# Replacements in a nanobody against a bacterial winged helix-turn-helix transcriptional regulator

Target, a bacterial winged helix-turn-helix transcriptional regulator: MRAALDITCIYMYLRVQGKFMKLQSLPCYCATVRQVARAVTVLYEELLADSGLHATQYTALQVLDSVPNLTTTELAEAIGIDQTTATRTLALIRKGGLAIDTVGDDRRQRRWVLTAEGQARLRKLRPTWEAAQEAFEKRLGRAQAMALKKASYLAASRLTSS

Starting nanobody (VHH), numbered sequentially along the chain, as is the target: QVQLVESGGGSVQAGGSLRLSCAASGTGSPLDIYGWFRQAPGKEREGVAALNLIPDSTYYADSVKGRFTVSLDNAKNTVYLQMNSLKPEDTALYYCAAGYGFNFRILNPRNYYYWGQGTQVTVSA

The two are predicted to dock like this:
Amino acid sequence: MRAALDITCIYMYLRVQGKFMKLQSLPCYCATVRQVARAVTVLYEELLADSGLHATQYTALQVLDSVPNLTTTELAEAIGIDQTTATRTLALIRKGGLAIDTVGDDRRQRRWVLTAEGQARLRKLRPTWEAAQEAFEKRLGRAQAMALKKASYLAASRLTSS
Amino acid sequence: QVQLVESGGGSVQAGGSLRLSCAASGTGSPLDIYGWFRQAPGKEREGVAALNLIPDSTYYADSVKGRFTVSLDNAKNTVYLQMNSLKPEDTALYYCAAGYGFNFRILNPRNYYYWGQGTQVTVSA
């Protein structure tokens, strides 16, 4: 696992002149989608580097701002991440003072809302996130960026439904 | 960097029709939701109608269903709100807004990053 991640980082971060360390076209659908996911993640993480938030944390803030009172499971389903990742992401956001969990009406599950600080942080970071969106578009072209986003959503929906 | 300019507001008698237009221009990220919001004096801003491009769908507040239609002309980058069977309670300042899509809560103003200046609609009894 770590060796594969190290090789991917070398391909994506290091472009050595005169060597064949370039991104390769791969025959596997899964591997190809992972190449895109890693490349997009690097781009967004670089632009968010000074924010103190990772891309997944930023997405969690966006979702909770739009739909308060989600459970951890509901947030995980909305974003398409596993339960363990959602739990860790929310714990970090809570530790930073950006969200809190409360006991819901059913008293059986914890429900999440942004704090005032979390809402303010999201507004403050909006220009940075928009710069990442624009950087993505500049590299792909606007039409292809939108087409990729639409195809990716439709694929994720079909692959996660029975 | 996206600018939204509304037009088509005015005064009309109850039962009449108006069509609002919202021309989108400028540079920036591709937007995948467009919405119409309204605010009457002394009331909170409320969502009226919205388009989602991913997936392609339209949404309406219960108070306007069957009377209002939202549409997009991709070639002109223009969003329309056709308002039929207007009532005095439709009197408000109408705003065009644009943002990034969430399938849930598309009439929530927090999903919209760019806003127009508004166009007044007045419906007389």

All structures and binding outcomes are computed predictions, with no experiment behind them.

## Trial 1

Computationally, the binder carrying G28S/Y113S binds less favorably than the parent sequence, here the starting design. In the parent, the backbone of CDR1 Gly28 hydrogen-bonds to target Arg142, while CDR3 Tyr113 hydrogen-bonds to target Gln62 and lies against Arg126 and Trp129. The variant cannot be placed reliably. Losing the large ring is a plausible cause, though either replacement could be responsible.

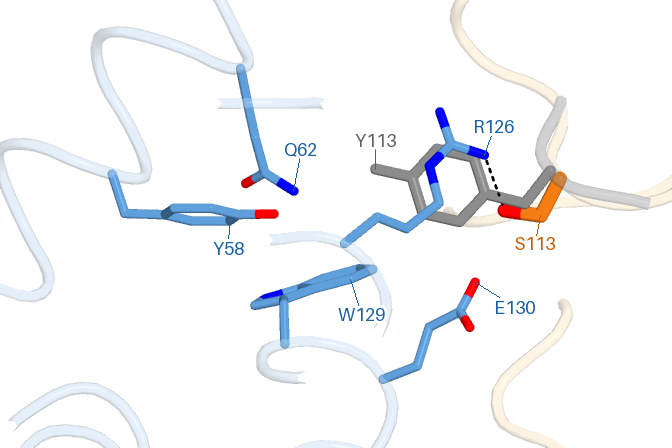
Y113S with target Tyr58, Gln62, Arg126, Trp129 and Glu130; close-ups show old side chains in gray, new ones in orange and target residues in blue. Throughout, dashed lines are the polar contacts of just the one model drawn; the text follows the consensus of the predictions, so the two can differ.

## Trial 2

There is reason to expect that Y100V/R110S makes binding weaker. In CDR3 of the parent sequence, Tyr100 rests against target Trp129, and Arg110 engages target Asp65 through a salt bridge, a backbone hydrogen bond and close contact. No dependable pose emerges for the variant, perhaps because valine lacks the aromatic surface and serine the charge and reach.

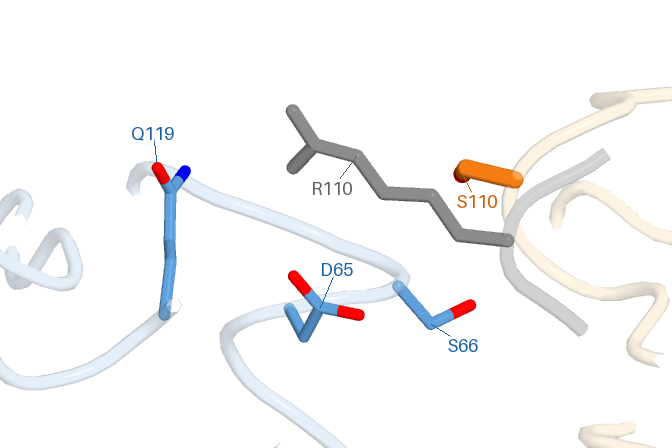
R110S with target Asp65, Ser66 and Gln119.

## Trial 3

With D32S/R110F, the predicted hold of the binder on the target loosens. The parent sequence pairs CDR1 Asp32 with target Lys149, and binder Arg110 with target Asp65. Both replacements are neutral and cannot form these salt bridges, a likely reason for the decline, although the variant's position is too uncertain to confirm it.

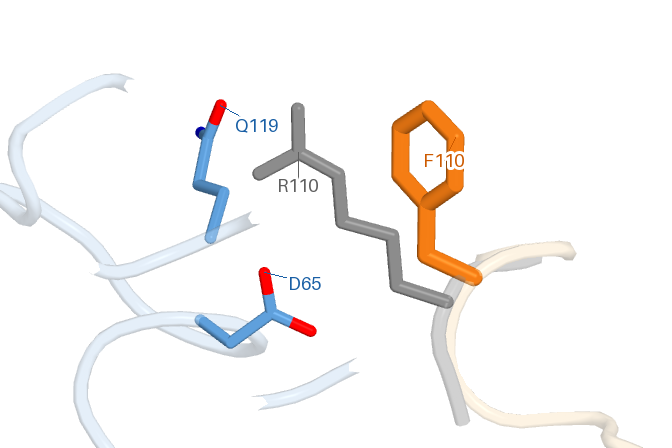
R110F with target Asp65 and Gln119.

## Trial 4

With R105M/Y113E, the computed affinity of the binder falls. CDR3 Arg105 originally lies against Val67 in a target loop, a nonpolar contact that methionine could in principle keep. Glutamate, however, is a poor stand-in for the binder's Tyr113 ring beside target Trp129. With no trustworthy model of this complex, that explanation remains tentative.

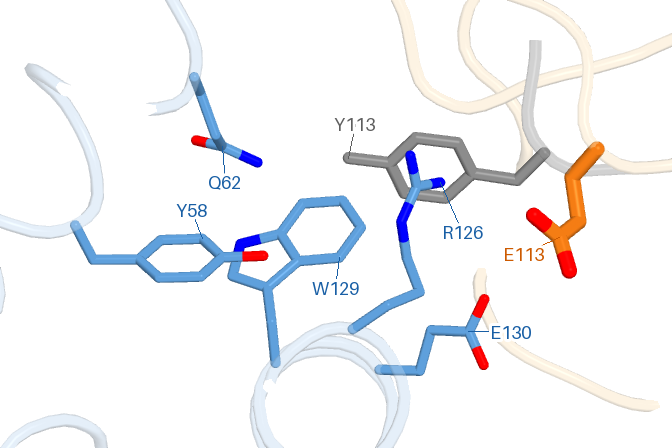
Y113E with target Tyr58, Gln62, Arg126, Trp129 and Glu130.

## Trial 5

The predicted verdict on G28D/F102Y is greatly reduced binding. In the parent sequence, Gly28 meets target Arg142 through its backbone, and CDR3 Phe102 sits against target Gln62 and Val63. Aspartate restricts backbone freedom, while tyrosine adds a hydroxyl that needs room and a polar partner. Either might be costly, but the variant's pose is unresolved.

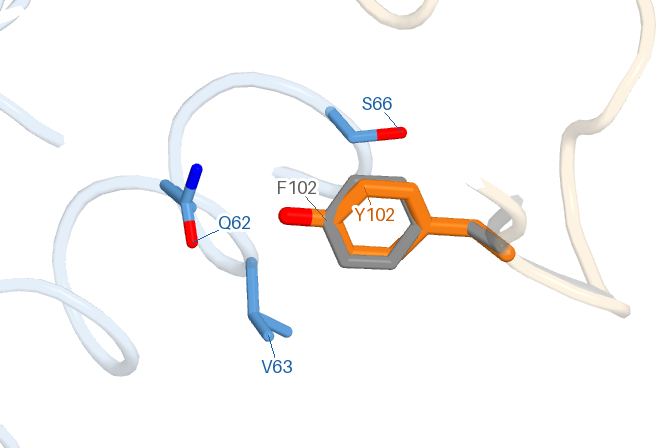
F102Y with target Gln62, Val63 and Ser66.

## Trial 6

Computationally, the binder carrying D32E/Y113L compares unfavorably with the parent sequence. Glutamate keeps the charge that binder Asp32 offers target Lys149, on a longer side chain. Leucine lacks both the flat ring that binder Tyr113 lays on target Arg126 and Trp129 and a hydroxyl for Gln62. The new contacts cannot be read reliably, but every nonaromatic residue tried at position 113 accompanies a decline.

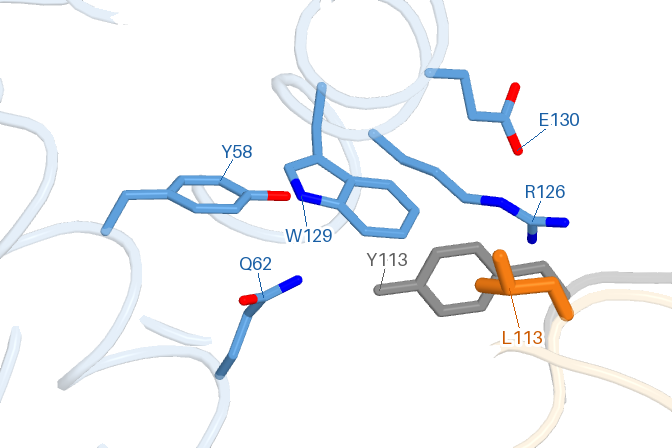
Y113L with target Tyr58, Gln62, Arg126, Trp129 and Glu130.

## Trial 7

D32F/Y114W is expected to make binding much weaker. Phenylalanine cannot reproduce the salt bridge from binder Asp32 to target Lys149. Tryptophan is bulkier than CDR3 Tyr114 and may be unable to keep its hydrogen bond to target Glu130. Both are inferences from the parent sequence, since the variant finds no convincing placement.

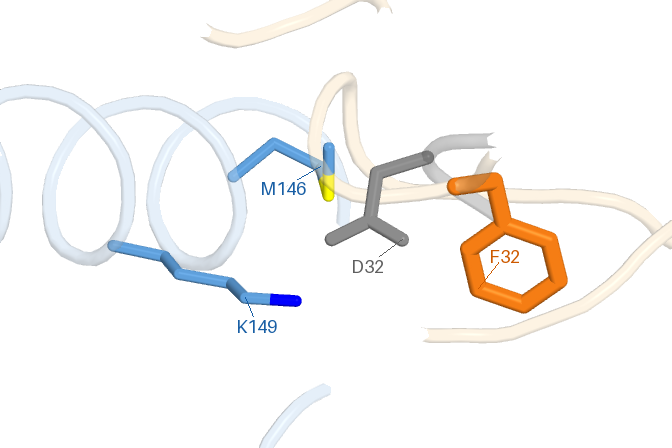
D32F with target Met146 and Lys149, the variant laid onto the parent's pose.

## Trial 8

With P30I/L31F, the modelled hold on the target tightens greatly, and this variant becomes the parent sequence. In CDR1, Ile30 keeps the contacts of Pro30 with target Glu137, Arg142 and Met146 and adds a backbone hydrogen bond to Glu137. Unlike proline, isoleucine has a backbone NH to donate, which may explain part of the gain. Binder Phe31, like leucine before it, only grazes target Met146.

Elsewhere, binder Tyr100 gains a hydrogen bond to target Glu130 and binder Tyr114 settles against that residue, although binder Arg110 comes near the like-charged target Arg123. The shares of the two replacements cannot be separated.

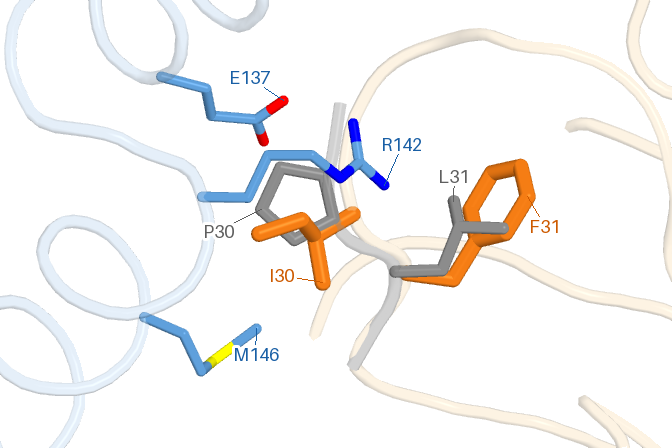
P30I/L31F with target Glu137, Arg142 and Met146.

## Trial 9

With D32E/I54R, the predicted affinity falls sharply. In the parent sequence, Asp32 pairs with target Lys149, and CDR2 Ile54 nestles among target Met146, Lys149, Lys150 and Tyr153. Arginine would bring positive charge between the lysines, and glutamate may shift the salt bridge. Neither effect can be verified, because the variant's binding mode is uncertain.

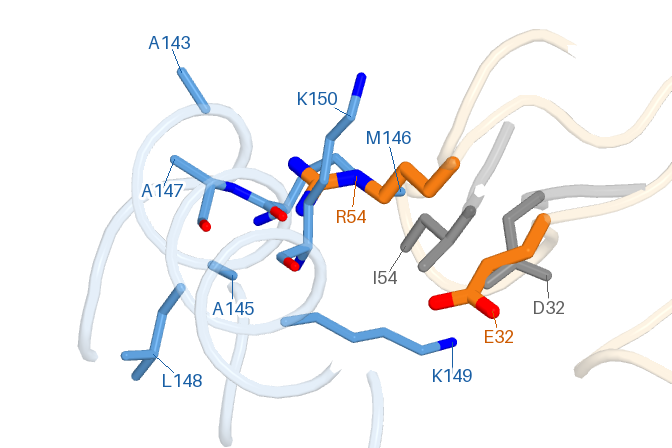
D32E/I54R with target Ala143 and Ala145 through Lys150, the variant laid onto the parent's pose.

## Trial 10

The computed verdict on I30Y/L53Q is much poorer binding. Binder Tyr30 still touches target Arg142 and Met146 but gives up both the contact and the backbone hydrogen bond with Glu137, suggesting that the ring fits less well than isoleucine. CDR2 Gln53, like leucine, only brushes target Lys150. Binder Ile54 also leaves target Met146, and hydrogen bonds disappear from binder Tyr100 to target Glu130 and from binder Arg110 to the target Asp65 backbone.

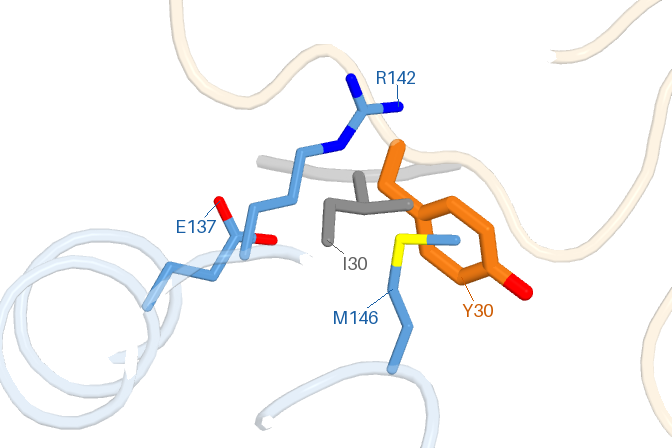
I30Y with target Glu137, Arg142 and Met146.

## Trial 11

Computationally, the binder carrying F104T/N108H binds comparably to the parent sequence, which is retained. In CDR3, Thr104 keeps the contact of phenylalanine with target Val67, so a large ring seems unnecessary there. Binder His108 forms no lasting contact, whereas asparagine hydrogen-bonds to the backbone of target Ser66. Binder Arg105 now bonds to that backbone, possibly compensating.

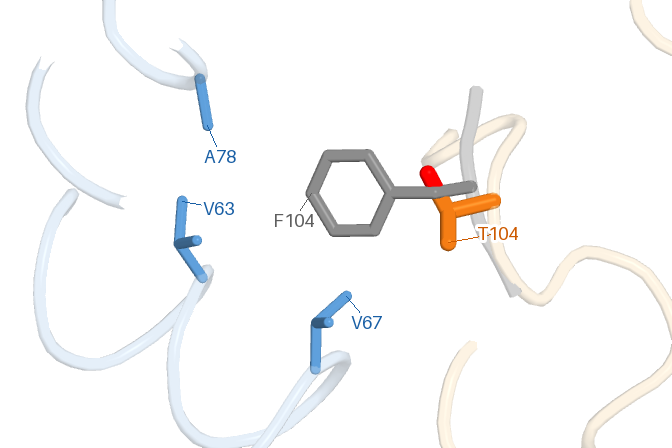
F104T with target Val63, Val67 and Ala78.

## Trial 12

There is reason to expect that F31Y/R105K weakens binding. Locally little changes: binder Tyr31 still skims target Met146, and binder Lys105 still lies on target Val67. Farther away, binder Asp56 loses its salt bridge to target Lys150 and binder Tyr100 its hydrogen bond to target Glu130. These losses may outweigh the retreat of binder Arg110 from target Arg123, but the contacts do not show how the replacements cause them.

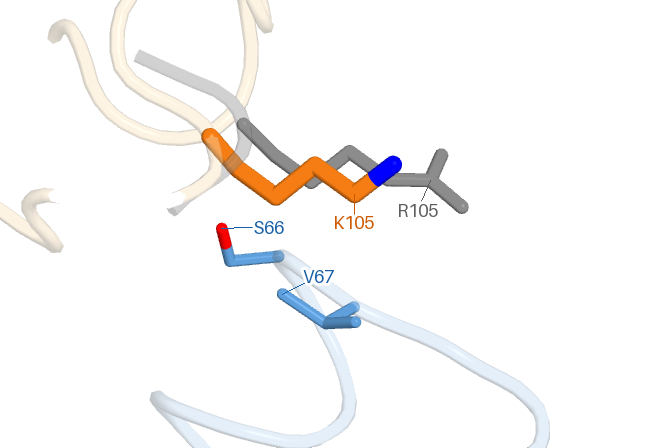
R105K with target Ser66 and Val67.

## Trial 13

With G28N/N108G, the predicted hold on the target loosens. Binder Asn28 preserves the backbone hydrogen bond to target Arg142, but binder Gly108 forfeits the bond to target Ser66. Binder Tyr100 loses its bond to target Glu130, and binder Arg110 moves away from target Arg123 and loses its salt bridge to Asp65. Since His108 also lacks the Ser66 bond without an overall penalty, these wider changes are the likelier explanation.

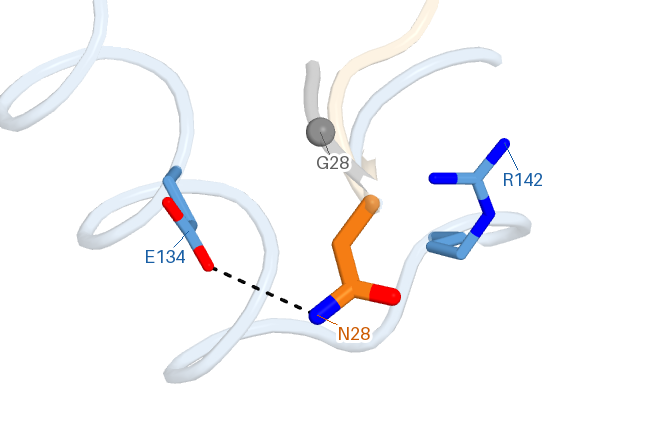
G28N with target Glu134 and Arg142.

## Trial 14

With P55A/F104L, the computed affinity rises, and this variant becomes the parent sequence. CDR2 Ala55 rests on target Tyr153 as proline does, and binder Leu104 takes over from phenylalanine against target Val67. Alanine may relax the loop, and leucine may suit the small aliphatic partner, but the unchanged contacts do not explain the gain.

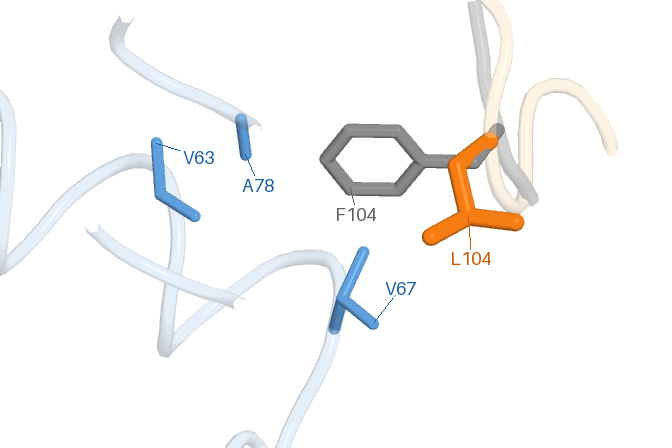
F104L with target Val63, Val67 and Ala78.

## Trial 15

The predicted verdict on L53Y/N103M is essentially unchanged binding, so the parent sequence stays. Where leucine hardly reaches target Lys150, binder Tyr53 lies against Met146 and Lys150 and makes a backbone hydrogen bond to the latter. CDR3 Met103 trades the hydrogen bond of asparagine to target Tyr153 for nonpolar contact with it.

Binder Tyr113 gains a backbone hydrogen bond to target Arg126, while binder Asn108 loses its bond to target Ser66 and binder Tyr114 its close fit against target Glu130. Gains and losses appear to cancel.

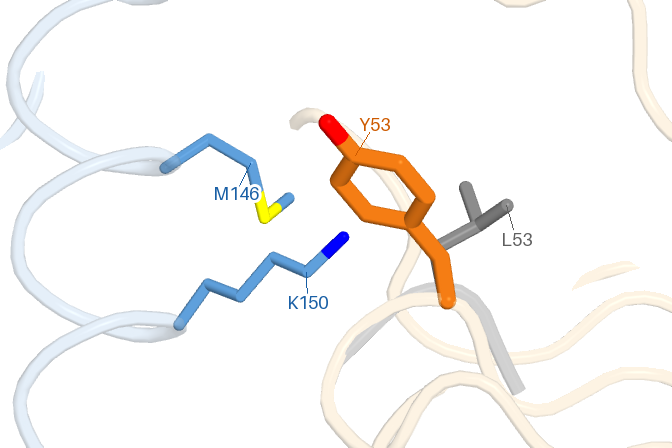
L53Y with target Met146 and Lys150.

## Trial 16

Computationally, the binder carrying I30Y/D32N binds far less favorably than the parent sequence. Binder Tyr30 keeps contact with target Glu137 but abandons Arg142 and Met146 for Gln133 and Glu134. Binder Asn32 reduces the salt bridge with target Lys149 to a hydrogen bond, and binder Asn108 loses its bond to target Ser66. Neither Tyr30 variant keeps all the partners of isoleucine, which suggests a poor fit, though the lost charge may also contribute.

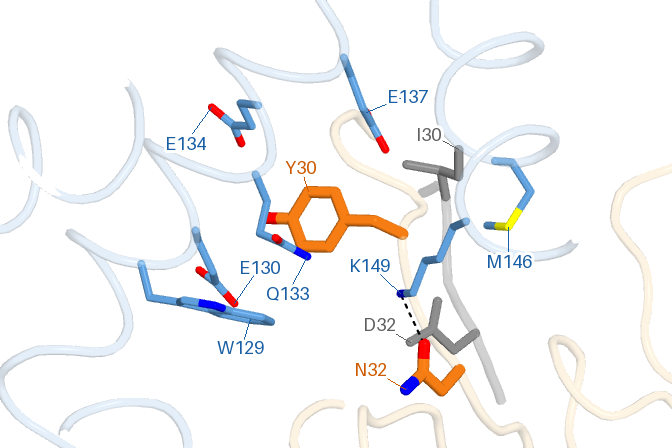
I30Y/D32N with target Trp129, Glu130, Gln133, Glu134, Glu137, Met146 and Lys149.

## Trial 17

There is reason to expect that F31P/N103M makes binding stronger, and this variant becomes the parent sequence. Binder Pro31 remains marginal to target Met146, while binder Met103 again swaps a hydrogen bond for nonpolar contact with target Tyr153. Binder Ser29 gains a hydrogen bond to target Glu137, and binder Ile54 slips off target Met146. The changes at binder Asn108, Tyr113 and Tyr114 repeat those of trial 15.

Because N103M with L53Y brings no net gain, proline may help by shaping CDR1 for the Ser29 bond, but neither replacement is tested alone.

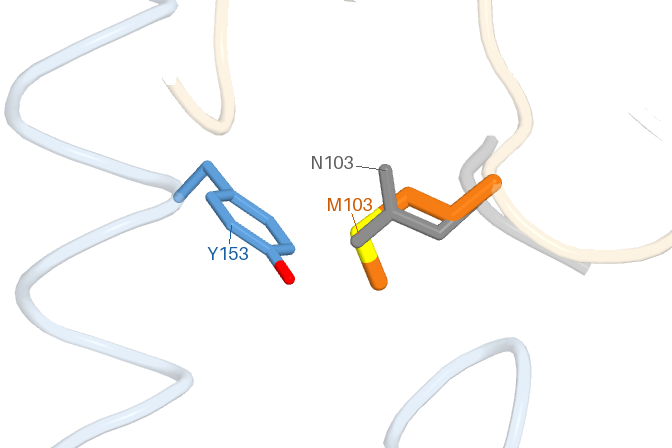
N103M with target Tyr153.

## Trial 18

With S29L/R110T, the modelled hold on the target loosens. Binder Leu29 keeps contact with target Gln133 and extends to Trp129 and Glu137, but lacks the hydrogen bond of serine to Glu137. Binder Thr110 scarcely reaches target Asp65, and the salt bridge is gone. The added nonpolar contact apparently fails to repay these polar losses, and the parent sequence is retained.

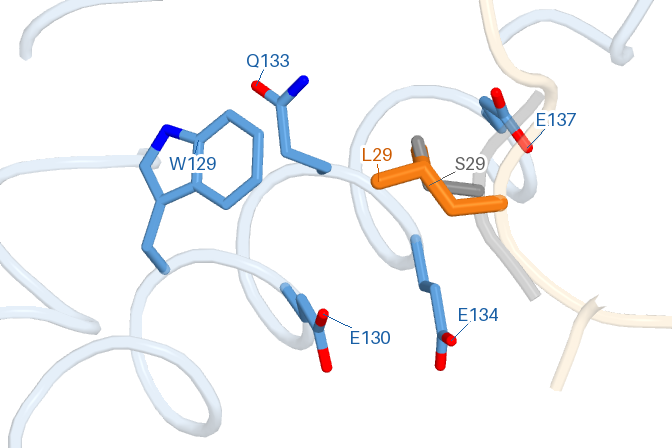
S29L with target Trp129, Glu130, Gln133, Glu134 and Glu137.

## Final design and target preferences

The best design comes from trial 17 and carries P30I/L31P/P55A/N103M/F104L. Its interface is modelled with confidence, and it is predicted to bind far better than the starting design.

Final sequence: QVQLVESGGGSVQAGGSLRLSCAASGTGSIPDIYGWFRQAPGKEREGVAALNLIADSTYYADSVKGRFTVSLDNAKNTVYLQMNSLKPEDTALYYCAAGYGFMLRILNPRNYYYWGQGTQVTVSA

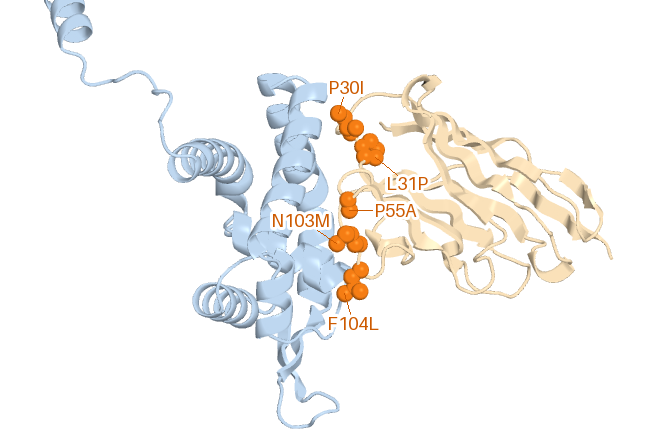
The final complex, with the target in pale blue, the binder in pale orange and side chains that differ from the start as orange spheres.

On this mostly helical site, the predictions favor complementary charges: binder Asp32 and Asp56 opposite target Lys149 and Lys150, and binder Arg110 opposite target Asp65. In CDR1 they favor Gly28 with its backbone bonded to target Arg142, a small hydrogen-bonding Ser29 beside target Glu137, and a branched aliphatic Ile30 spanning target Glu137, Arg142 and Met146. Binder Pro31 probably serves loop shape more than contact.

They also favor nonpolar side chains around target Tyr153 (binder Ile54, Ala55 and Met103), with binder Leu104 and the long Arg105 side chain against target Val67. Aromatic residues carry much of the CDR3 interface: Tyr100 and Tyr113 at target Trp129, Phe102 at target Gln62, Val63 and Ser66, and Tyr114 bonded to target Glu130. Binder Asn111 hydrogen-bonds to target Ser66, while Asn108 makes no steady contact in the final design.

Since every replacement is tested in a pair, the cautions are inferences. The predictions argue against tyrosine at binder position 30, positive charge at 54, removing the ring at 113, and replacing Asp32, even with glutamate, or Arg110 with a neutral residue.